# Side-chain changes in a minibinder against a pentatricopeptide repeat protein

The target was a pentatricopeptide repeat-containing protein from Mesangiospermae.

Target sequence: MLSKGQGNTMRTYELLVCALEKDNRAEEAHRIWQKKIAHDLHSVPWRFCHLMLATYYRNNRLDRLVKLFKELEACGRKLPSKDIIWKVEDAYEMLGLPEEKKALLDKYKDLYNKPSRNDRKKGSKFKKAEMNKTAG

Starting binder sequence: SKELREELLEPVREALKDPNATPDEIWDVLYVELLTRAFPSMSADDLIEVIEEVEEMLKARAN

Predicted complex (target, then binder):
């Protein structure tokens, strides 16, 4: 059910983005994000920002994922979760951007206190399935 | 299409006749209609226009 409280228009767009992705219409979800949401990232609920990052990742739009991540960093809102950092790290590696990956890990290393062993990738079937060129 | 847009908005207009209906309840009406009537057949631009019209209706009522 829809959440209570403020930002009802924003909540409706969030639900629509989720439904569009489930219906294999992630490009339309992206257009809604760009047309109606991305103009004022400071005011966008953090949950919605997380949804879009995950949507881009699941649909192999890694260029869009890293762009949005950088925009969110510039807003200075919240410390990114470990899950977000992992996705951005993986995106930089898959895009062949090792200097950006290094800078990311250097910036957030104290948050996670781990070596950069993600070089071997997660090796998950999900990642291999993405190489099958999903529509998007 | 214009016909689908009006089919989506008609239940919202009916719900707005209740002066005690909260904005959350109005948005719930729209969401149910989107899922049951027209969502698979409407473009993202059409859906944005419907959402914007409901926003305007709520703004007009908040006077």
């Amino acid at each position: 059910m829809l959440s209570k409280g403020q930002g009802n228009t924003m909540r409706t767009y969030e639900l629509l983005v989720c439904a569009l992705e489930k219906d294999n219409r992630a490009e339309e979800a992206h257009r809604i994000w760009q047309k109606k949401i991305a103009h004022d990232l400071h005011s966008v609920p953090w949950r919605f920002c997380h949804l879009m990052l995950a949507t881009y990742y699941r649909n192999n739009r890694l260029d869009r994922l890293v762009k949005l991540f950088k925009e969110l960093e510039a807003c200075g809102r919240k410390l990114p979760s470990k899950d977000i950092i992992w996705k951005v790290e993986d995106a930089y590696e898959m895009l062949g951007l090792p200097e950006e990956k290094k800078a990311l890990l250097d910036k957030y290393k104290d948050l996670y206190n781990k070596p950069s062993r993600n070089d071997r990738k997660k090796g998950s079937k999900f990642k291999k399935a993405e190489m099958n060129k999903t529509a998007g | 299409s214009k016909e689908l847009r009006e089919e989506l908005l008609e239940p919202v207009r009916e719900a707005l006749k209740d002066p005690n209906a909260t904005p959350d309840e109005i948005w719930d009406v729209l969401y149910v209609e989107l899922l049951t009537r027209a969502f698979p057949s409407m473009s993202a631009d059409d859906l944005i226009e419907v959402i914007e019209e409901v926003e305007e209706m709520l703004k007009a009522r908040a006077n």

All structures and binding effects described here were inferred by computation, not observed in experiments.

## M42L

Binder M42, in a loop, made a backbone hydrogen bond to target R25. With M42L, the candidate was predicted to bind about as tightly as the baseline, the starting design, which was kept. No reliable pose emerged. A bond through the backbone needs no particular side chain, which may explain the indifference.

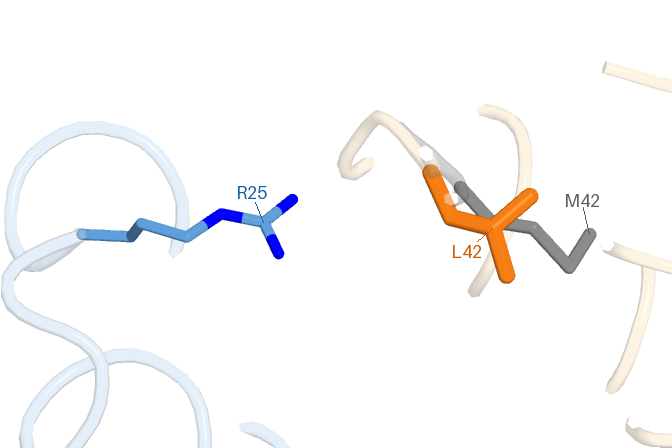
M42L is shown near target R25, with the old side chain gray, the new one orange and target residues blue. In every panel, a dashed line is a polar contact in that particular model; some don't hold up in repeat predictions, and the text doesn't count them.

## I51F

I51, in the binder's third helix, packed against target T12 and Y13. The I51F variant lost predicted affinity and was set aside. Its placement was uncertain, but a rigid aromatic ring may have needed more room than this site offered.

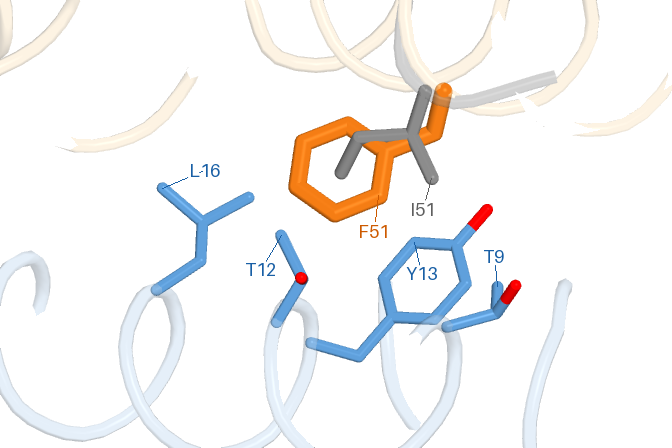
I51F is overlaid on the earlier design's pose beside target T9, T12, Y13 and L16.

## I51V

Valine next replaced the same isoleucine against target T12 and Y13. The computed effect of I51V on binding was an improvement, and this candidate became the baseline.

V51 kept both partners. Elsewhere, binder L34 gained packing with target L16, A44 with R31 and L47 with L20, while binder F39 lost L16 and A19. Together with the phenylalanine result, this suggested that a smaller hydrophobic side chain let the helices settle more comfortably.

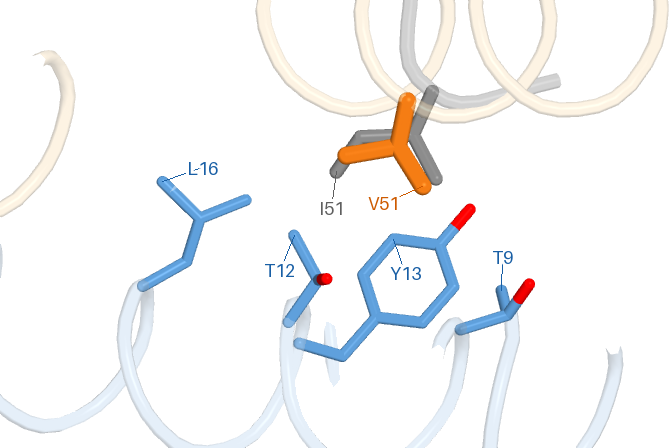
I51V is shown with target T9, T12, Y13 and L16.

## S43Y

Binder loop residue S43 only grazed target R25 and E28. The S43Y variant's modelled binding underperformed the baseline, and serine stayed. The candidate could not be positioned with confidence. A small polar residue just ahead of a helix often caps it, a role tyrosine would fill poorly.

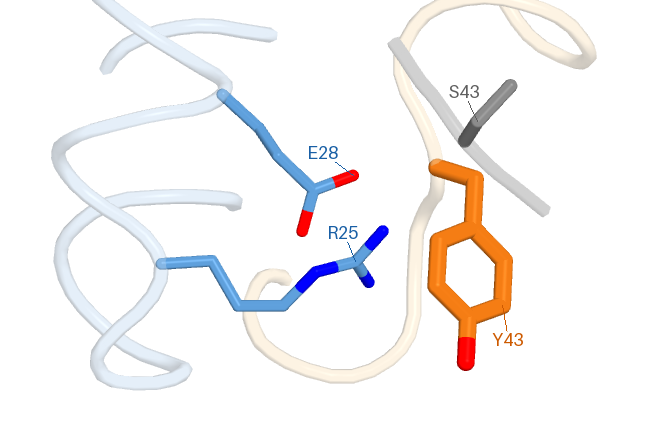
S43Y is overlaid on the earlier design's pose near target R25 and E28.

## E52L

E52, in the binder's third helix, formed a salt bridge with target K36. With E52L applied, contact with the target was expected to weaken, so the change was dropped. No dependable pose was found, but leucine cannot pair with lysine's positive charge, and losing that attraction was the likely cost.

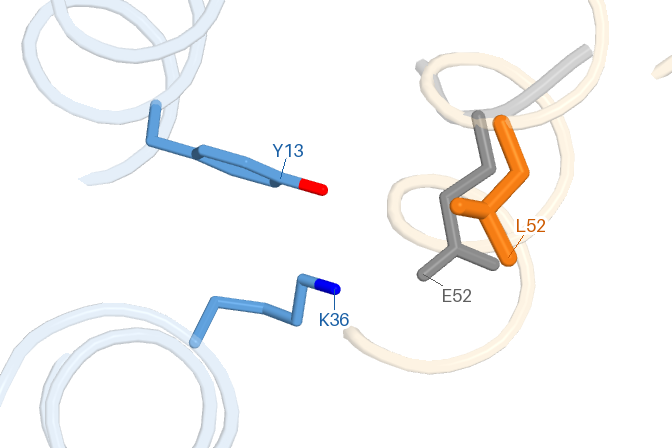
E52L is overlaid on the earlier design's pose beside target Y13 and K36.

## P40N

P40, in the binder's loop, brushed target R25. P40N probably impaired binding, according to the prediction, and was not kept. The binding geometry was unresolved. So marginal a contact explained little, though proline's rigidity may have held the loop in a useful shape.

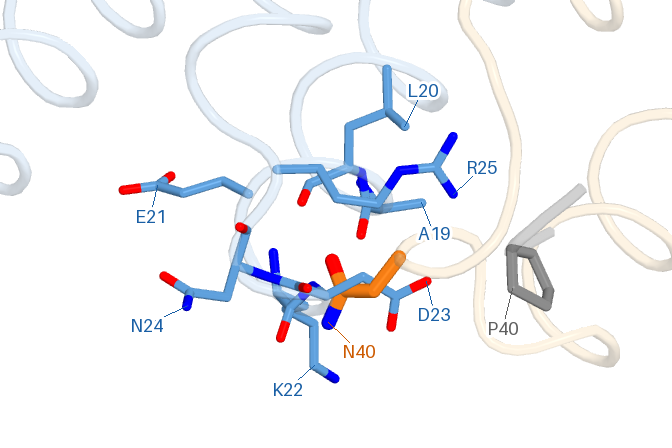
P40N is overlaid on the earlier design's pose near the target stretch from A19 to R25.

## I48V

I48, in the binder's third helix, packed against target Y13, I32, K35 and K36. The I48V candidate was predicted to be a far looser binder than the baseline and was discarded. It had no trustworthy pose. The trimming that helped at position 51 may here have left a gap against target I32 and the hydrocarbon stems of the lysines.

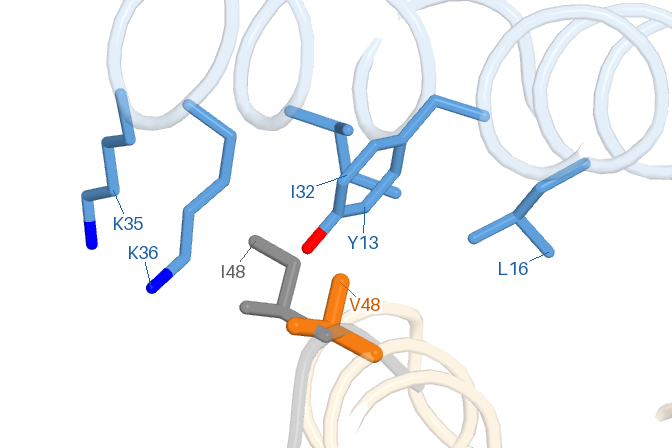
I48V is shown with target Y13, L16, I32, K35 and K36.

## W27K

W27, in the binder's second helix, lay against target N8, T9 and T12. The W27K variant lost computed affinity, and tryptophan was retained. Although the new arrangement was unclear, a slender, charged lysine seemed unlikely to cover the surface that the broad ring had covered.

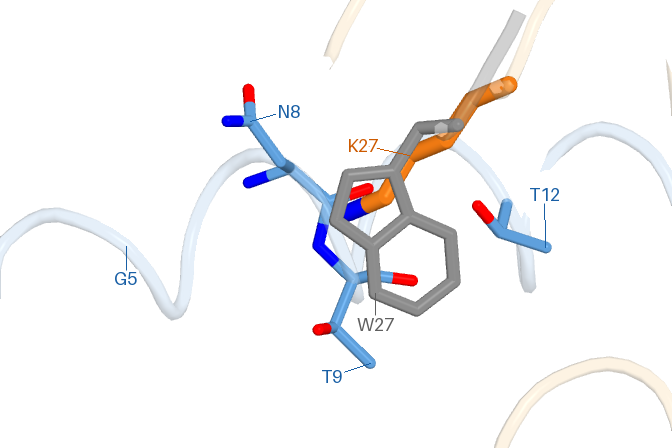
W27K is shown with target G5, N8, T9 and T12.

## D24E

D24, in the binder's second helix, hydrogen-bonded to target N8. The predicted effect of D24E was an improvement in binding, and it joined I51V in the baseline.

E24 made no persistent target contact. Binder F39 regained packing with target L16 and A19, while binder L47 lost L16. The benefit may have been indirect, perhaps through glutamate's greater helix propensity, but the contacts did not establish a cause.

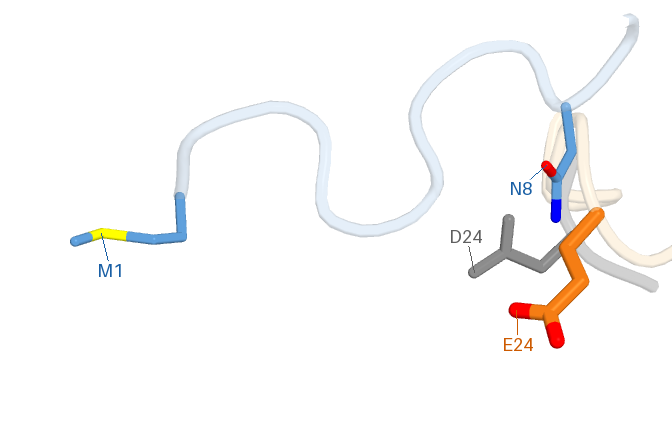
D24E is shown near target M1 and N8.

## A44V

A44, in the binder's third helix, made a backbone hydrogen bond to target E28 and packed against E28 and R31. In the model, the A44V variant's binding fell short of the baseline, so alanine remained. No pose was well defined. Valine's branched side chain may have hindered the close approach that the backbone bond required.

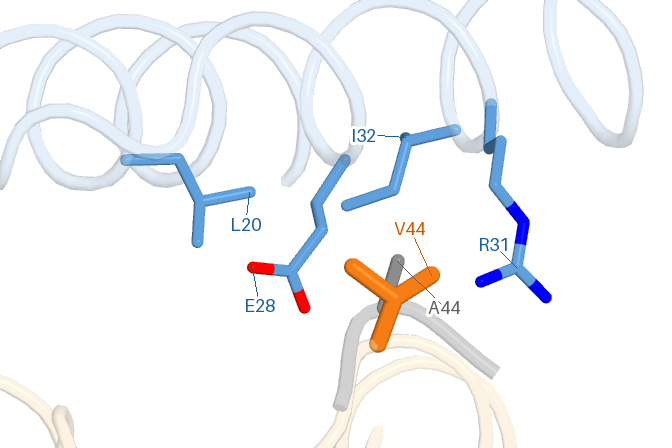
A44V is shown with target L20, E28, R31 and I32.

## S43M

Methionine was tried in place of binder S43, which lightly touched target R25 and E28. With S43M, binding was expected to weaken greatly, and the change was abandoned. The pose was again uncertain. Both replacements were larger than serine and unsuited to helix capping, suggesting that this position mattered for local shape more than for direct contact.

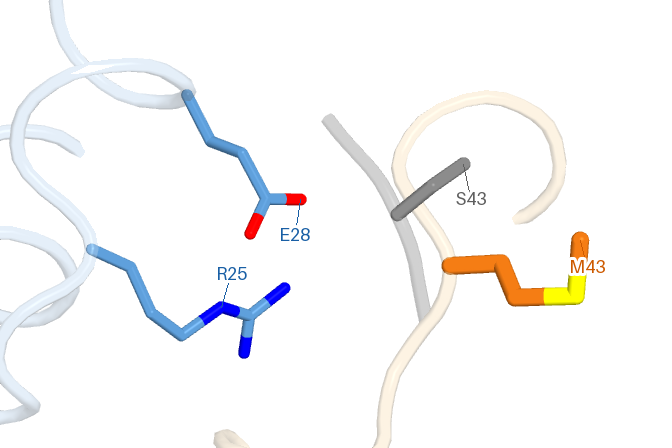
S43M is overlaid on the earlier design's pose near target R25 and E28.

## I48L

In the current baseline, binder I48 rested on target I32, K35 and K36. I48L was predicted to impair binding severely and was not adopted. The model gave it no secure placement. Leucine matches isoleucine in size but branches farther from the backbone, so the site appeared to demand shape as well as volume.

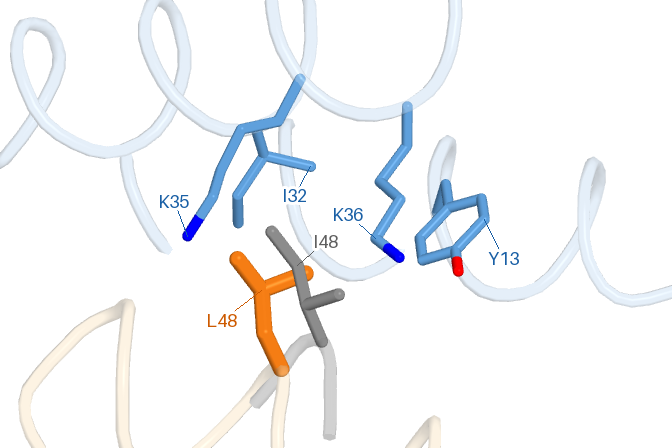
I48L is shown with target Y13, I32, K35 and K36.

## D45N

D45, in the binder's third helix, packed against target R31 and formed salt bridges with R31 and K35. The D45N candidate was modelled as a much looser binder than the baseline, which stood. Its pose could not be established. Asparagine has nearly aspartate's shape without its charge, so lost electrostatic attraction was the most plausible cause.

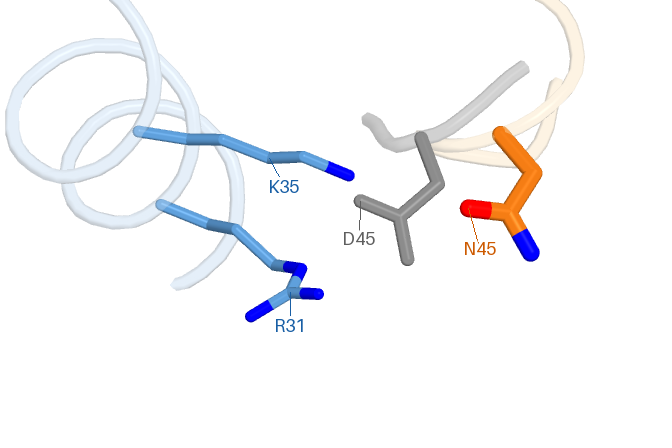
D45N is overlaid on the earlier design's pose beside target R31 and K35.

## F39P

Binder loop residue F39 packed against target L16, A19, L20 and D23, and its backbone hydrogen-bonded to R25. The F39P variant roughly kept its predicted affinity, leaving the baseline unchanged. P39 preserved the backbone bond but lost the packing. The aromatic ring therefore seemed to bring little net benefit despite its many neighbours.

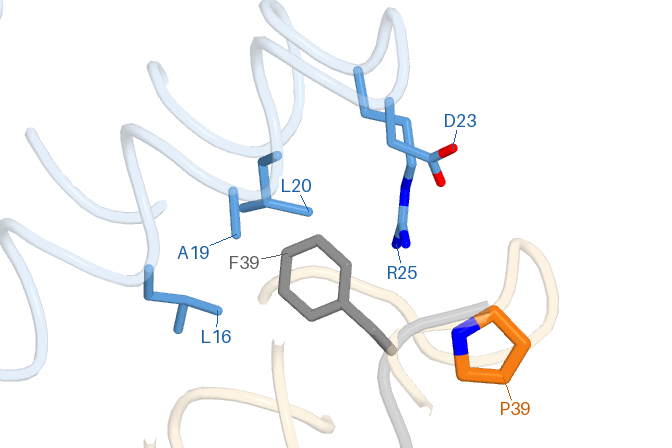
F39P is shown with target L16, A19, L20, D23 and R25.

## I48T

Threonine was substituted for binder I48, which lay against target I32, K35 and K36. The computed effect of I48T on binding was a large reduction, and isoleucine stayed. No convincing pose resulted. Threonine is smaller and more polar, and like valine and leucine, it presumably could not reproduce isoleucine's fit.

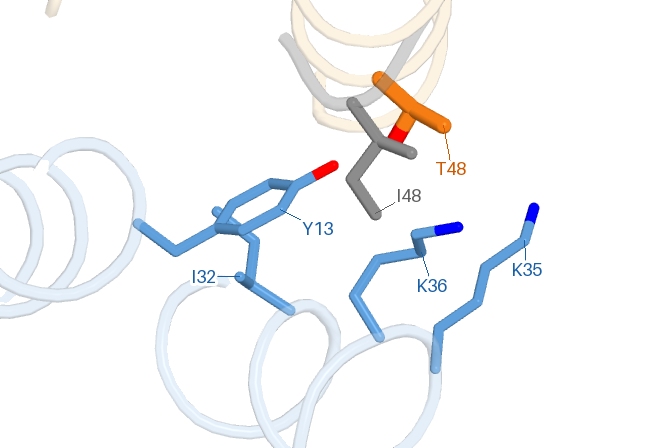
I48T is overlaid on the earlier design's pose beside target Y13, I32, K35 and K36.

## A44P

Proline replaced binder A44, which touched target E28 and R31 and bonded to E28 through its backbone. The A44P variant's predicted binding fell far below the baseline, and it was set aside. Its position on the target was in doubt. Proline adds bulk, as valine did, and also lacks the amide hydrogen that probably supplied the bond to E28.

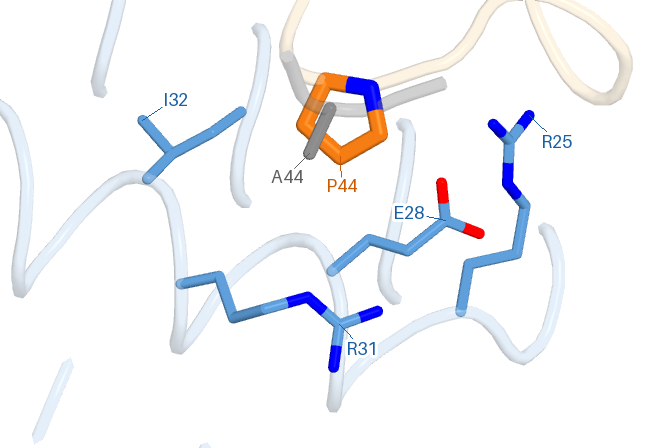
A44P is shown with target R25, E28, R31 and I32.

## F39L

Leucine was tried at binder F39, whose ring met target L16, A19, L20 and D23 and whose backbone bonded to R25. With F39L, binding was expected to strengthen greatly, and the change entered the baseline.

L39 kept the backbone bond and packed against A19 and L20 only. Leucine may have suited this hydrophobic patch better than the bulky ring, while supplying the packing that proline lacked.

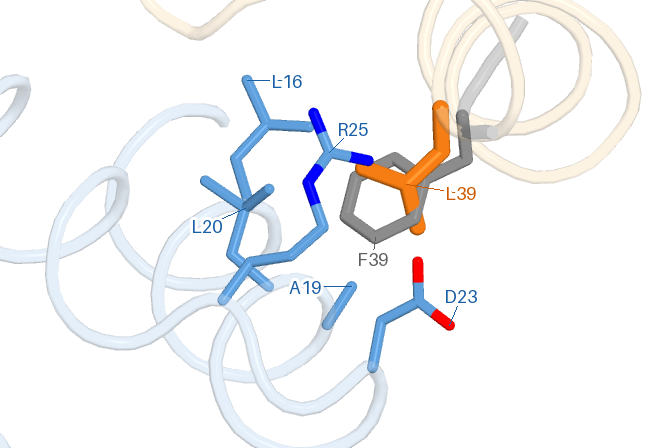
F39L is shown with target L16, A19, L20, D23 and R25.

## A38G

A38, in the binder's second helix, had no lasting contact with the target. A38G probably improved binding, by the computed comparison, and was carried forward. G38 also made no stable contact, so contacts did not explain the gain. Glycine's backbone freedom may have eased the turn into the loop carrying L39.

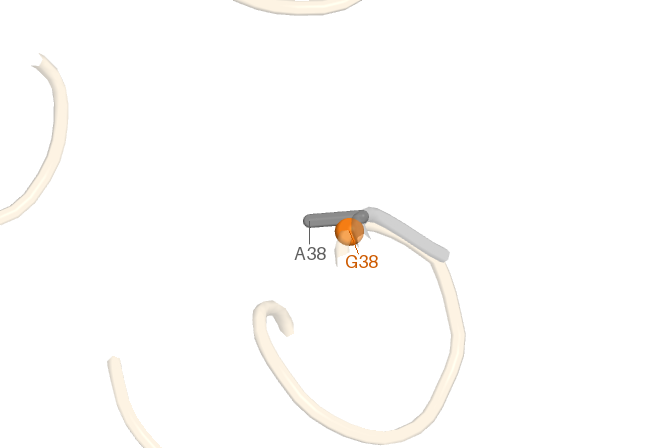
A38G is shown with no target residue close enough to be drawn.

## The resulting design

The best design combined D24E, A38G, F39L and I51V. It was predicted to bind far better than the starting binder, and its interface was modelled with confidence.

Final binder sequence: SKELREELLEPVREALKDPNATPEEIWDVLYVELLTRGLPSMSADDLIEVVEEVEEMLKARAN

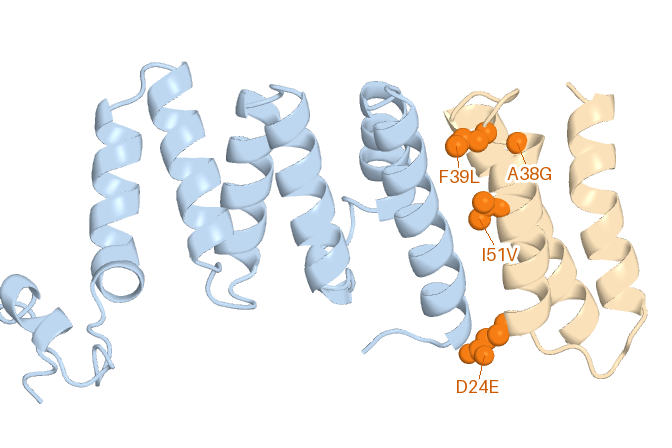
The whole final complex is shown with the target pale blue, the binder pale orange and the changed side chains as orange spheres.

## What the predictions favored for this target

The binder's third helix carried the most demanding contacts. The predictions favored isoleucine at 48 against target I32, K35 and K36, negative charge at 45 for target R31 and K35, and glutamate at 52 for target K36. Small side chains did best at 44, where alanine's backbone bonded to target E28, and at 51, where valine met target Y13.

In the binder's loop, the predictions favored leucine at 39 against target A19 and L20, with the backbones of 39 and 42 bonding to target R25, supported by P40 and S43. In the second helix, they favored tryptophan at 27 over target N8 and T12, along with glutamate at 24 and glycine at 38, neither in steady contact. Binder Y31, L34 and E55 packed against target L15, L16 and T9 respectively, but were never varied.

The changes to avoid, on these predictions, were neutralizing binder positions 45 or 52, reshaping I48, adding bulk at 43, 44 or 51, and giving up W27 or P40.